The starting design is a 123-residue nanobody (VHH) that has no well-defined modelled position on its target, a DUF961 domain-containing protein from Lactobacillaceae. All structures and binding effects described here are computed rather than measured.

Target sequence: MPLKYVIPTVETFGKLTFEGKDREVTGGRSRIATGVVYNLLSEKQAELIEVQIPARAGSKTFETDTEIELVNPKLEPTGRSTGDEAIASWKLTAENIKKKGDK

Starting nanobody: EVQLVESGGGVVQPGGSLRLSCAASGFIFSKHSNYWYRQAAGIERELIASISQSGSEYYVDSVKGRFTISRDNSENTMYLQMNSLRAEDTGLYYCASRFRPDDDDDSPAILYWGQGTLVTVSS

Folding the sequences together gives this model.
Amino acid sequence: MPLKYVIPTVETFGKLTFEGKDREVTGGRSRIATGVVYNLLSEKQAELIEVQIPARAGSKTFETDTEIELVNPKLEPTGRSTGDEAIASWKLTAENIKKKGDK
Amino acid sequence: EVQLVESGGGVVQPGGSLRLSCAASGFIFSKHSNYWYRQAAGIERELIASISQSGSEYYVDSVKGRFTISRDNSENTMYLQMNSLRAEDTGLYYCASRFRPDDDDDSPAILYWGQGTLVTVSS
């Protein structure tokens, strides 16, 4: 039975730095954004990762390389594979992202 | 069929310039996050530059001010302009794109790779 999600800790990603807005996610027919995807560089993963934030959290603009804190993040496994690969991918969501140290 | 093909690598002297190209087929660059990675001999592949769907750019410190990532949407091609090249820039350069293979927003984005183009900076 696969896990439905895990709650990542600070140690999961280590230092996260803001690398820009990637795209908006729209729902239904309205073309109104329901979520926004940002790129973050994870020091511990040594990789650019995506995080999806609900649009109601507001649009985020930070200076490049601003250290970021995730608010209530979740990692959900997703069961997609390309033909020859069976490796599960992960979807990272959070209620918000903010500059480390902010309220 | 998703395919990424790099070109433009070659041998160049220190201080020189090269422009790498990455042509995509089977998907549209401007709808996704796109990346340049490089791999020196004996080292893990490292991210060096990215451009998001919305056009946000990122560069690692070692290439900031020297390299510029860009896209030409009419040609579905991504570029890396490399100026002021140094010996430590020698390596295999890969383009990559992250996207979902289906329309399903719940599907994971996966990373698609090109085959790489070799850049050699030597005096």

Residues are numbered sequentially along each chain, not by an antibody scheme. Swaps always refer to the binder.

## Step 1: R98W/D102W

Tryptophans replace two charged CDR3 residues, R98 and D102, neither with an assignable contact. The pair is instructive because it is predicted to impair binding. The binder remains unplaced, so contacts cannot explain the loss, and the starting design stays.

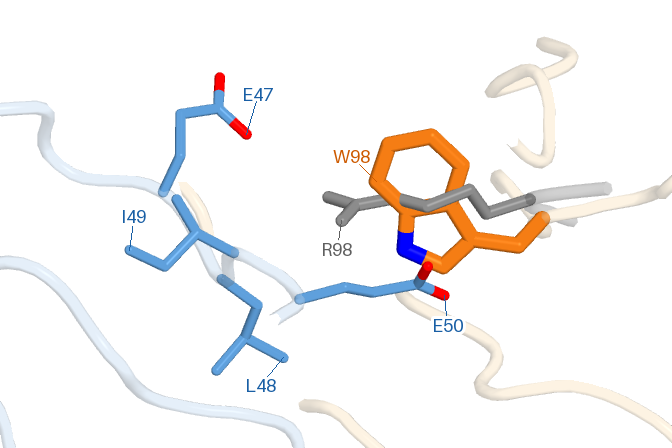
R98W near target E47, L48, I49 and E50, with the old side chain gray, the new one orange and target residues blue. Here and below, any dashes link polar atoms that lie close in one sampled model; some don't hold up in repeat predictions, and the text doesn't count them.

## Step 2: R98L

R98, with no known partner, changes alone to leucine. Against the target, this variant performs worse in the prediction than the starting design and is dropped. No reliable pose emerges, although both losses so far involve removing the positive charge at 98.

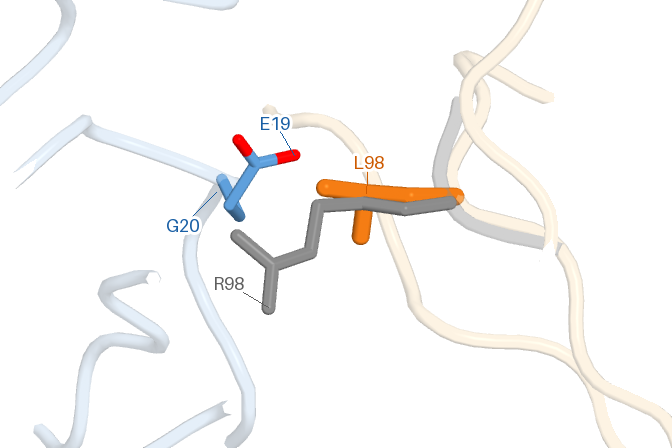
R98L near target E19 and G20, with the old binder laid onto the new pose.

## Step 3: Y58L

Consider Y58L, which trades a CDR2 aromatic ring of undetermined contacts for a smaller aliphatic group. It hurts predicted binding and is set aside. The complex is too uncertain to show why.

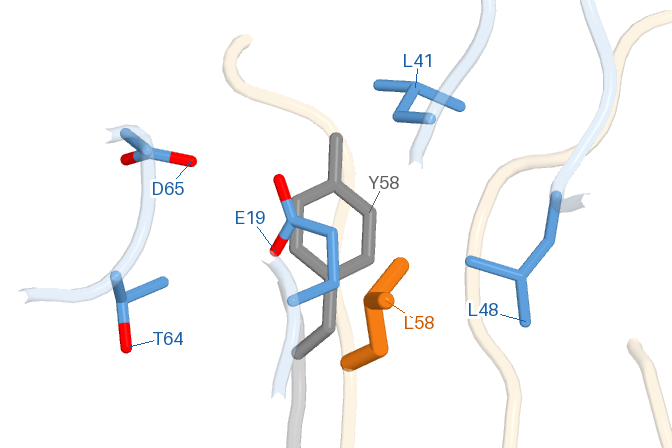
Y58L with target E19, L41, L48, T64 and D65.

## Step 4: H32R/S52N

H32 in CDR1 becomes arginine and S52 in CDR2 becomes asparagine; neither has established contacts. According to the structural model, H32R/S52N decreases binding. With the orientation still unresolved, neither swap can be singled out, and neither is kept.

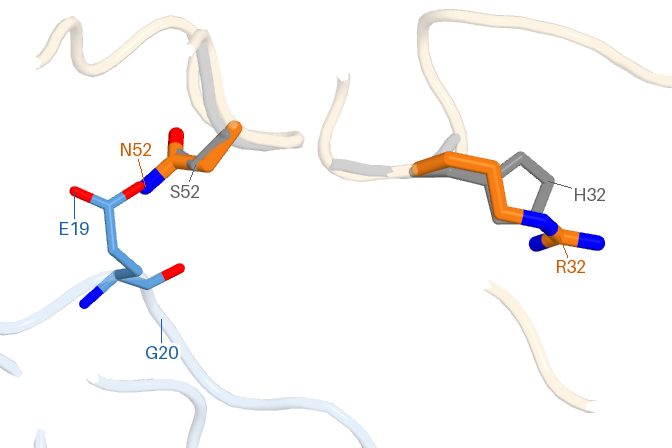
S52N and H32R with target E19 and G20, the old binder superposed on the new pose.

## Step 5: S54K

A long, positive lysine replaces the small S54 of CDR2, whose partners are undefined. The computed binding call for S54K is a loss. No dependable geometry is available to account for it, and serine stays.

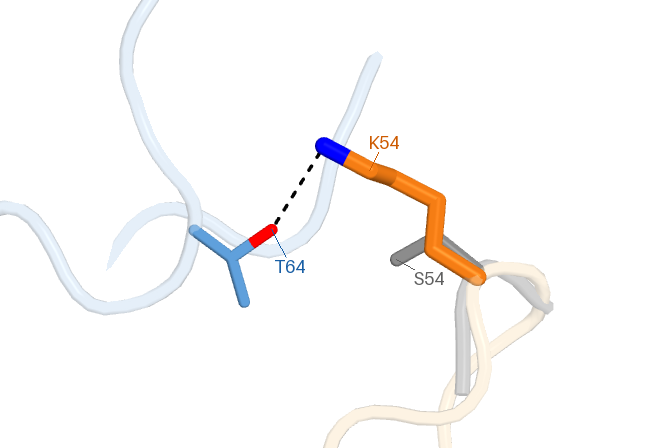
S54K with target T64, the old binder laid onto the new pose.

## Step 6: Q53W/P101K

Q53 in CDR2 becomes tryptophan and P101 in CDR3 becomes lysine, again from no defined contacts. The pair merits a look because it weakens predicted binding. Added bulk, added charge or a looser loop could contribute, but the unsettled model cannot distinguish them. Both swaps are discarded.

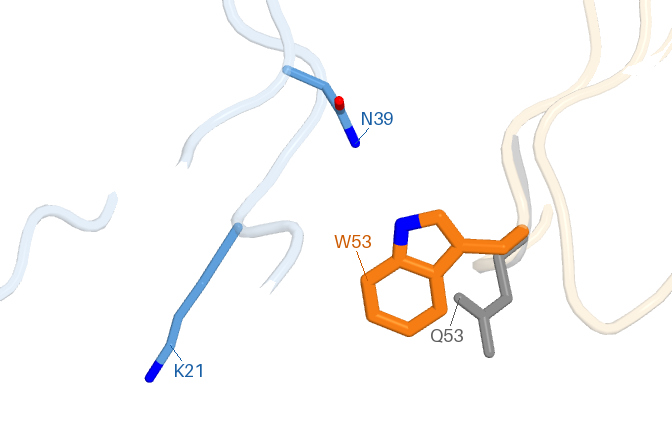
Q53W with target K21 and N39, the old binder superposed on the new pose.

## Step 7: R100L/P108G

These swaps remove a charge and a backbone constraint from CDR3, where neither R100 nor P108 has a reliable partner. The variant is predicted to perform worse than the starting design, which remains the best design so far. Its placement is too doubtful to supply a reason.

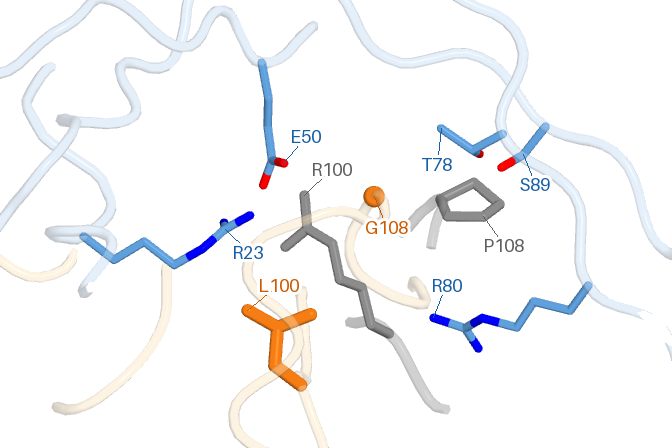
P108G and R100L with target R23, E50, T78, R80 and S89.

## Step 8: R98K/L111I

Consider R98K/L111I, two conservative swaps at CDR3 residues without defined contacts. The pair greatly helps predicted binding and is carried forward.

The binder now adopts a clear pose, with K98 forming a salt bridge to target E50 and I111 making no persistent target contact. Since arginine, leucine and tryptophan at 98 all leave the binder unplaced, the site may need both a positive charge and lysine's slimmer tip. The swaps are not tested separately, however, and I111 could act by shaping the loop.

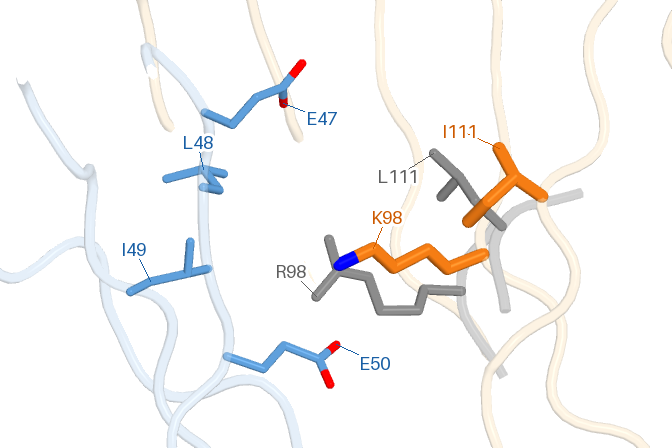
R98K and L111I with target E47, L48, I49 and E50.

## Step 9: Y58R

Arginine replaces Y58, which in the best design so far lies against target E19, L41 and L48. According to the model, Y58R sharply decreases binding, and it is rejected. The defined pose disappears. Together with the leucine result, this suggests that the partly hydrophobic patch prefers a broad aromatic ring, even with a glutamate available to pair with arginine.

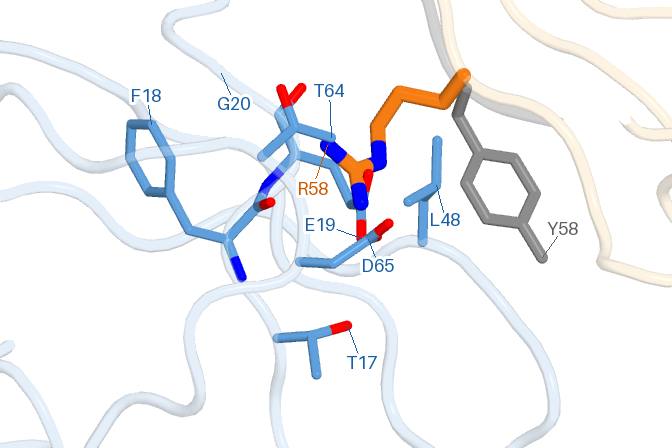
Y58R laid onto the earlier design's pose, with target residues including E19, L48 and D65.

## Step 10: P108N/I110V

In CDR3, P108 rests on target T78, G79, R80, I87, A88 and S89 and hydrogen bonds through its backbone to R80. Binder I110 touches target R80 and I87. The computed call for P108N/I110V is a large loss, and the pair is dropped.

N108 only grazes target G79 and R80, while V110 retains R80 alone. Binder D106 takes over the salt bridge to target R23 from D105 but sits near the like-charged target E50. Losing proline's fit and rigidity plausibly unseats the loop, though the shorter valine may share responsibility.

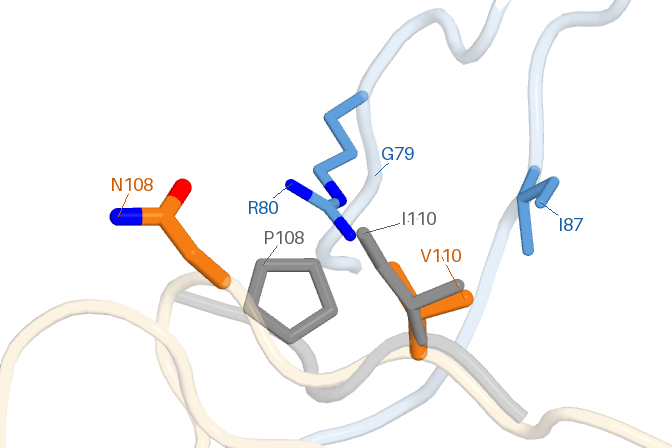
P108N and I110V with target G79, R80 and I87, the old binder laid onto the new pose.

## Step 11: S54A

Binder S54 hydrogen bonds to the backbone of target K21 and pairs backbone to backbone with target D22. S54A is worth a look because it improves predicted binding, and it is carried forward.

A54 keeps the backbone pairing and nestles against K21. The gain comes despite binder Q53 losing its contacts with target D22, and I110 its contact with target I87. A compact methyl group may suit this spot better than a hydroxyl or the long lysine tried on the starting design.

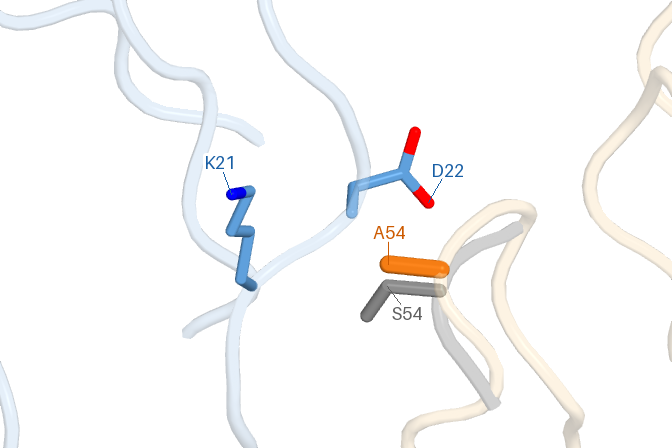
S54A with target K21 and D22.

## Step 12: S50F

Phenylalanine replaces S50, a CDR2 residue that only brushes target L48. The variant performs far worse in the prediction than the best design so far and is not kept.

F50 reaches target N39 and L48, but binder Q53, A54 and S56 lose their packing against target R23, K21 and G20, respectively. The ring probably acts as a wedge, gaining local contact at the expense of the rest of CDR2.

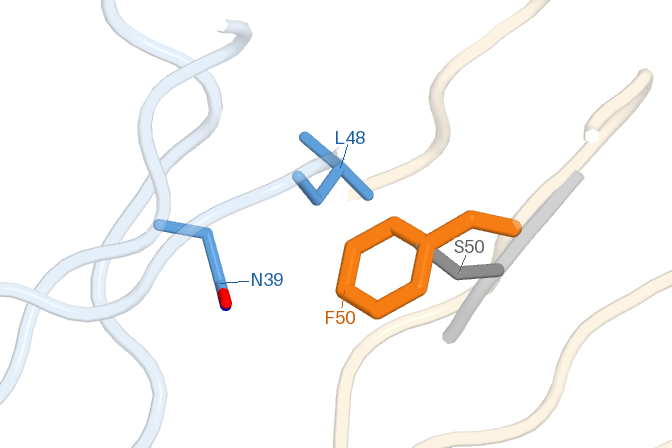
S50F with target N39 and L48.

## Step 13: P101A/D105N

Take P101A/D105N in CDR3. P101 touches target R80, while D105 forms a salt bridge with target R23, contacts V25 and hydrogen bonds through its backbone to K91. The pair leaves predicted binding about the same and is not adopted.

A101 has no lasting contact, and N105 shifts to target Q52 and K91. Binder D103 now engages target R23, V25 and T26, while R100, S107 and P108 lose some packing. The aspartate-rich loop seems to compensate by offering a neighbouring residue.

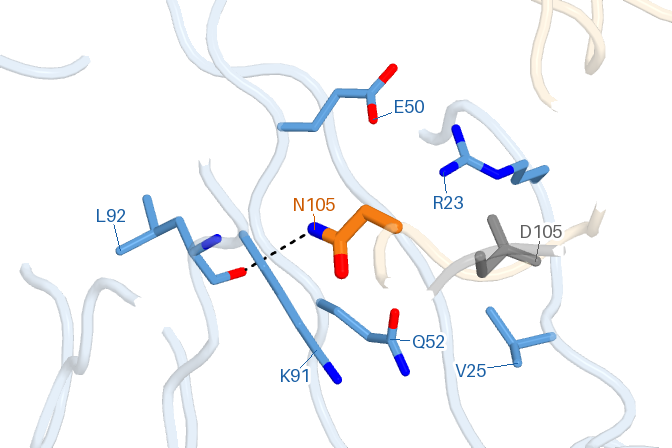
D105N with target R23, V25, E50, Q52, K91 and L92.

## Step 14: S56H/P108E

Histidine replaces S56, which sits against target G20 and hydrogen bonds to the K21 backbone. Glutamate replaces P108 on the target strands around R80 and S89. According to the model, the pair greatly decreases binding, and it is discarded.

The binder no longer settles into a pose. Either swap could crowd a close contact. Every variant lacking P108 has fared worse, although each carries a second swap.

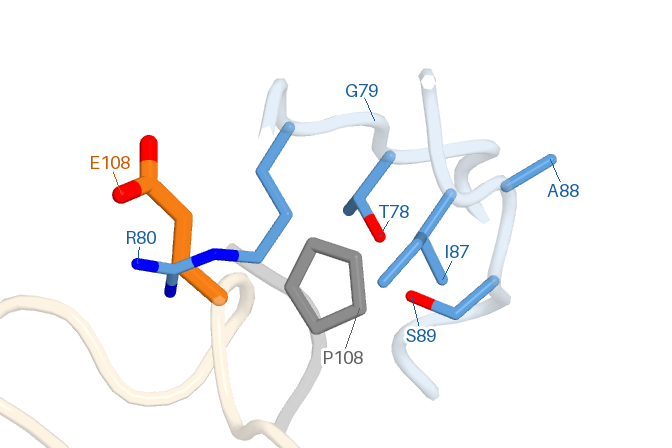
P108E with target T78, G79, R80, I87, A88 and S89.

## Step 15: S52Y/A54V

Both swaps enlarge CDR2 residues. S52 hydrogen bonds to the target K21 backbone and touches D22, while A54 touches K21 and pairs with the D22 backbone. The predicted binding call is a large loss, so neither is retained.

Y52 bonds to the target E19 backbone instead and spreads over E19, G20, D22, N39 and L48. V54 keeps the backbone pairing, but binder S56 loses its hold on target G20 and K21. As with F50, extra bulk appears to displace a closely fitted loop.

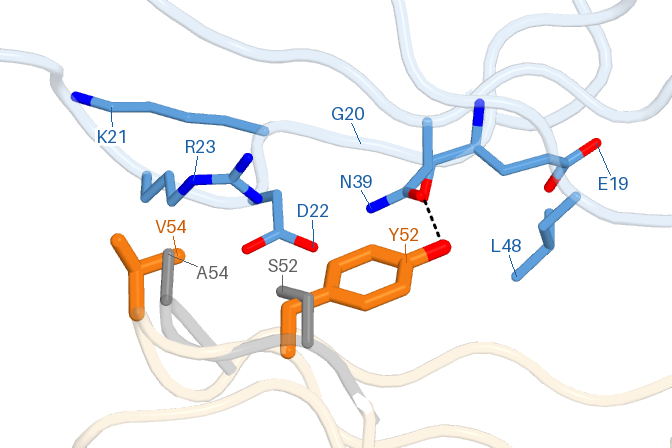
S52Y and A54V with target E19 through R23, N39 and L48.

## Step 16: F99V/I110T

In CDR3, F99 has no consistent target contact and I110 leans on target R80. F99V/I110T deserves attention because it improves predicted binding, and both swaps are kept.

T110 hydrogen bonds to target R80 and contacts I87, while V99 just reaches R80. Binder D105 exchanges its bonds to target R23 and K91 for hydrogen bonds to T26 and G27, and P108 loses its packing against R80. Threonine may suit this mixed surface by offering both a hydroxyl and a methyl group, but its effect cannot be separated from that of F99V.

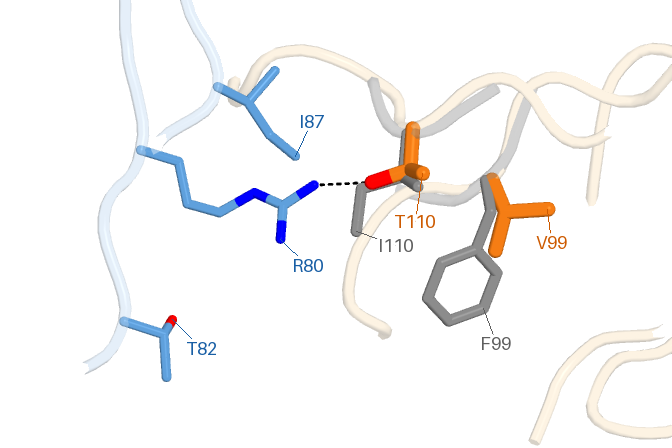
I110T and F99V with target R80, T82 and I87.

## The resulting interface

The best design overall is S54A/R98K/F99V/I110T/L111I. It has a confidently modelled interface and is predicted to bind far better than the start.

Final nanobody: EVQLVESGGGVVQPGGSLRLSCAASGFIFSKHSNYWYRQAAGIERELIASISQAGSEYYVDSVKGRFTISRDNSENTMYLQMNSLRAEDTGLYYCASKVRPDDDDDSPATIYWGQGTLVTVSS

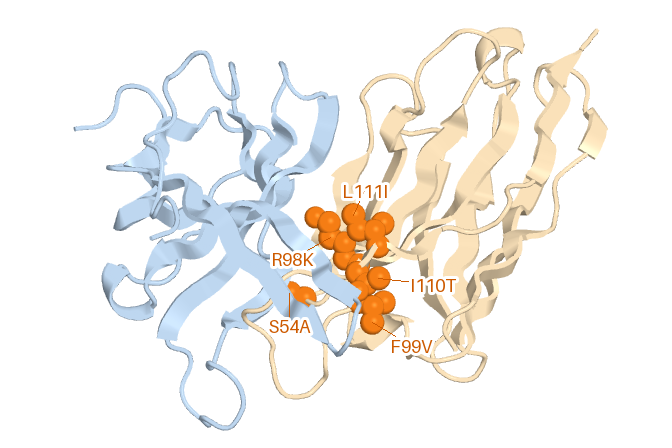
The whole final complex, with the target pale blue, the binder pale orange and side chains that differ from the start as orange spheres.

In CDR3, the predictions favor lysine at 98, which joins binder R100 in pairing with target E50. They also favor proline at 108 against the target strands and, alongside V99, threonine at 110 beside target R80 and I87. The acidic stretch appears more adaptable, with binder D105 bonding to target T26 and G27 and binder D106 pairing with target K91.

In CDR2, they favor small side chains at 50, 52, 54 and 56, with alanine at 54, letting the loop lie along target G20 through R23. Tyrosine is preferred at 58, over target E19, L41 and L48. Binder S33, Y37, L47 and K64 add modelled contacts with target D22, E47, L48 and D65, respectively, though no swap tests them.

The changes to avoid, on these predictions, are hydrophobic residues at 98, loss of the ring at 58, replacement of P108, and bulk at the small CDR2 positions, even where a larger side chain touches more of the target.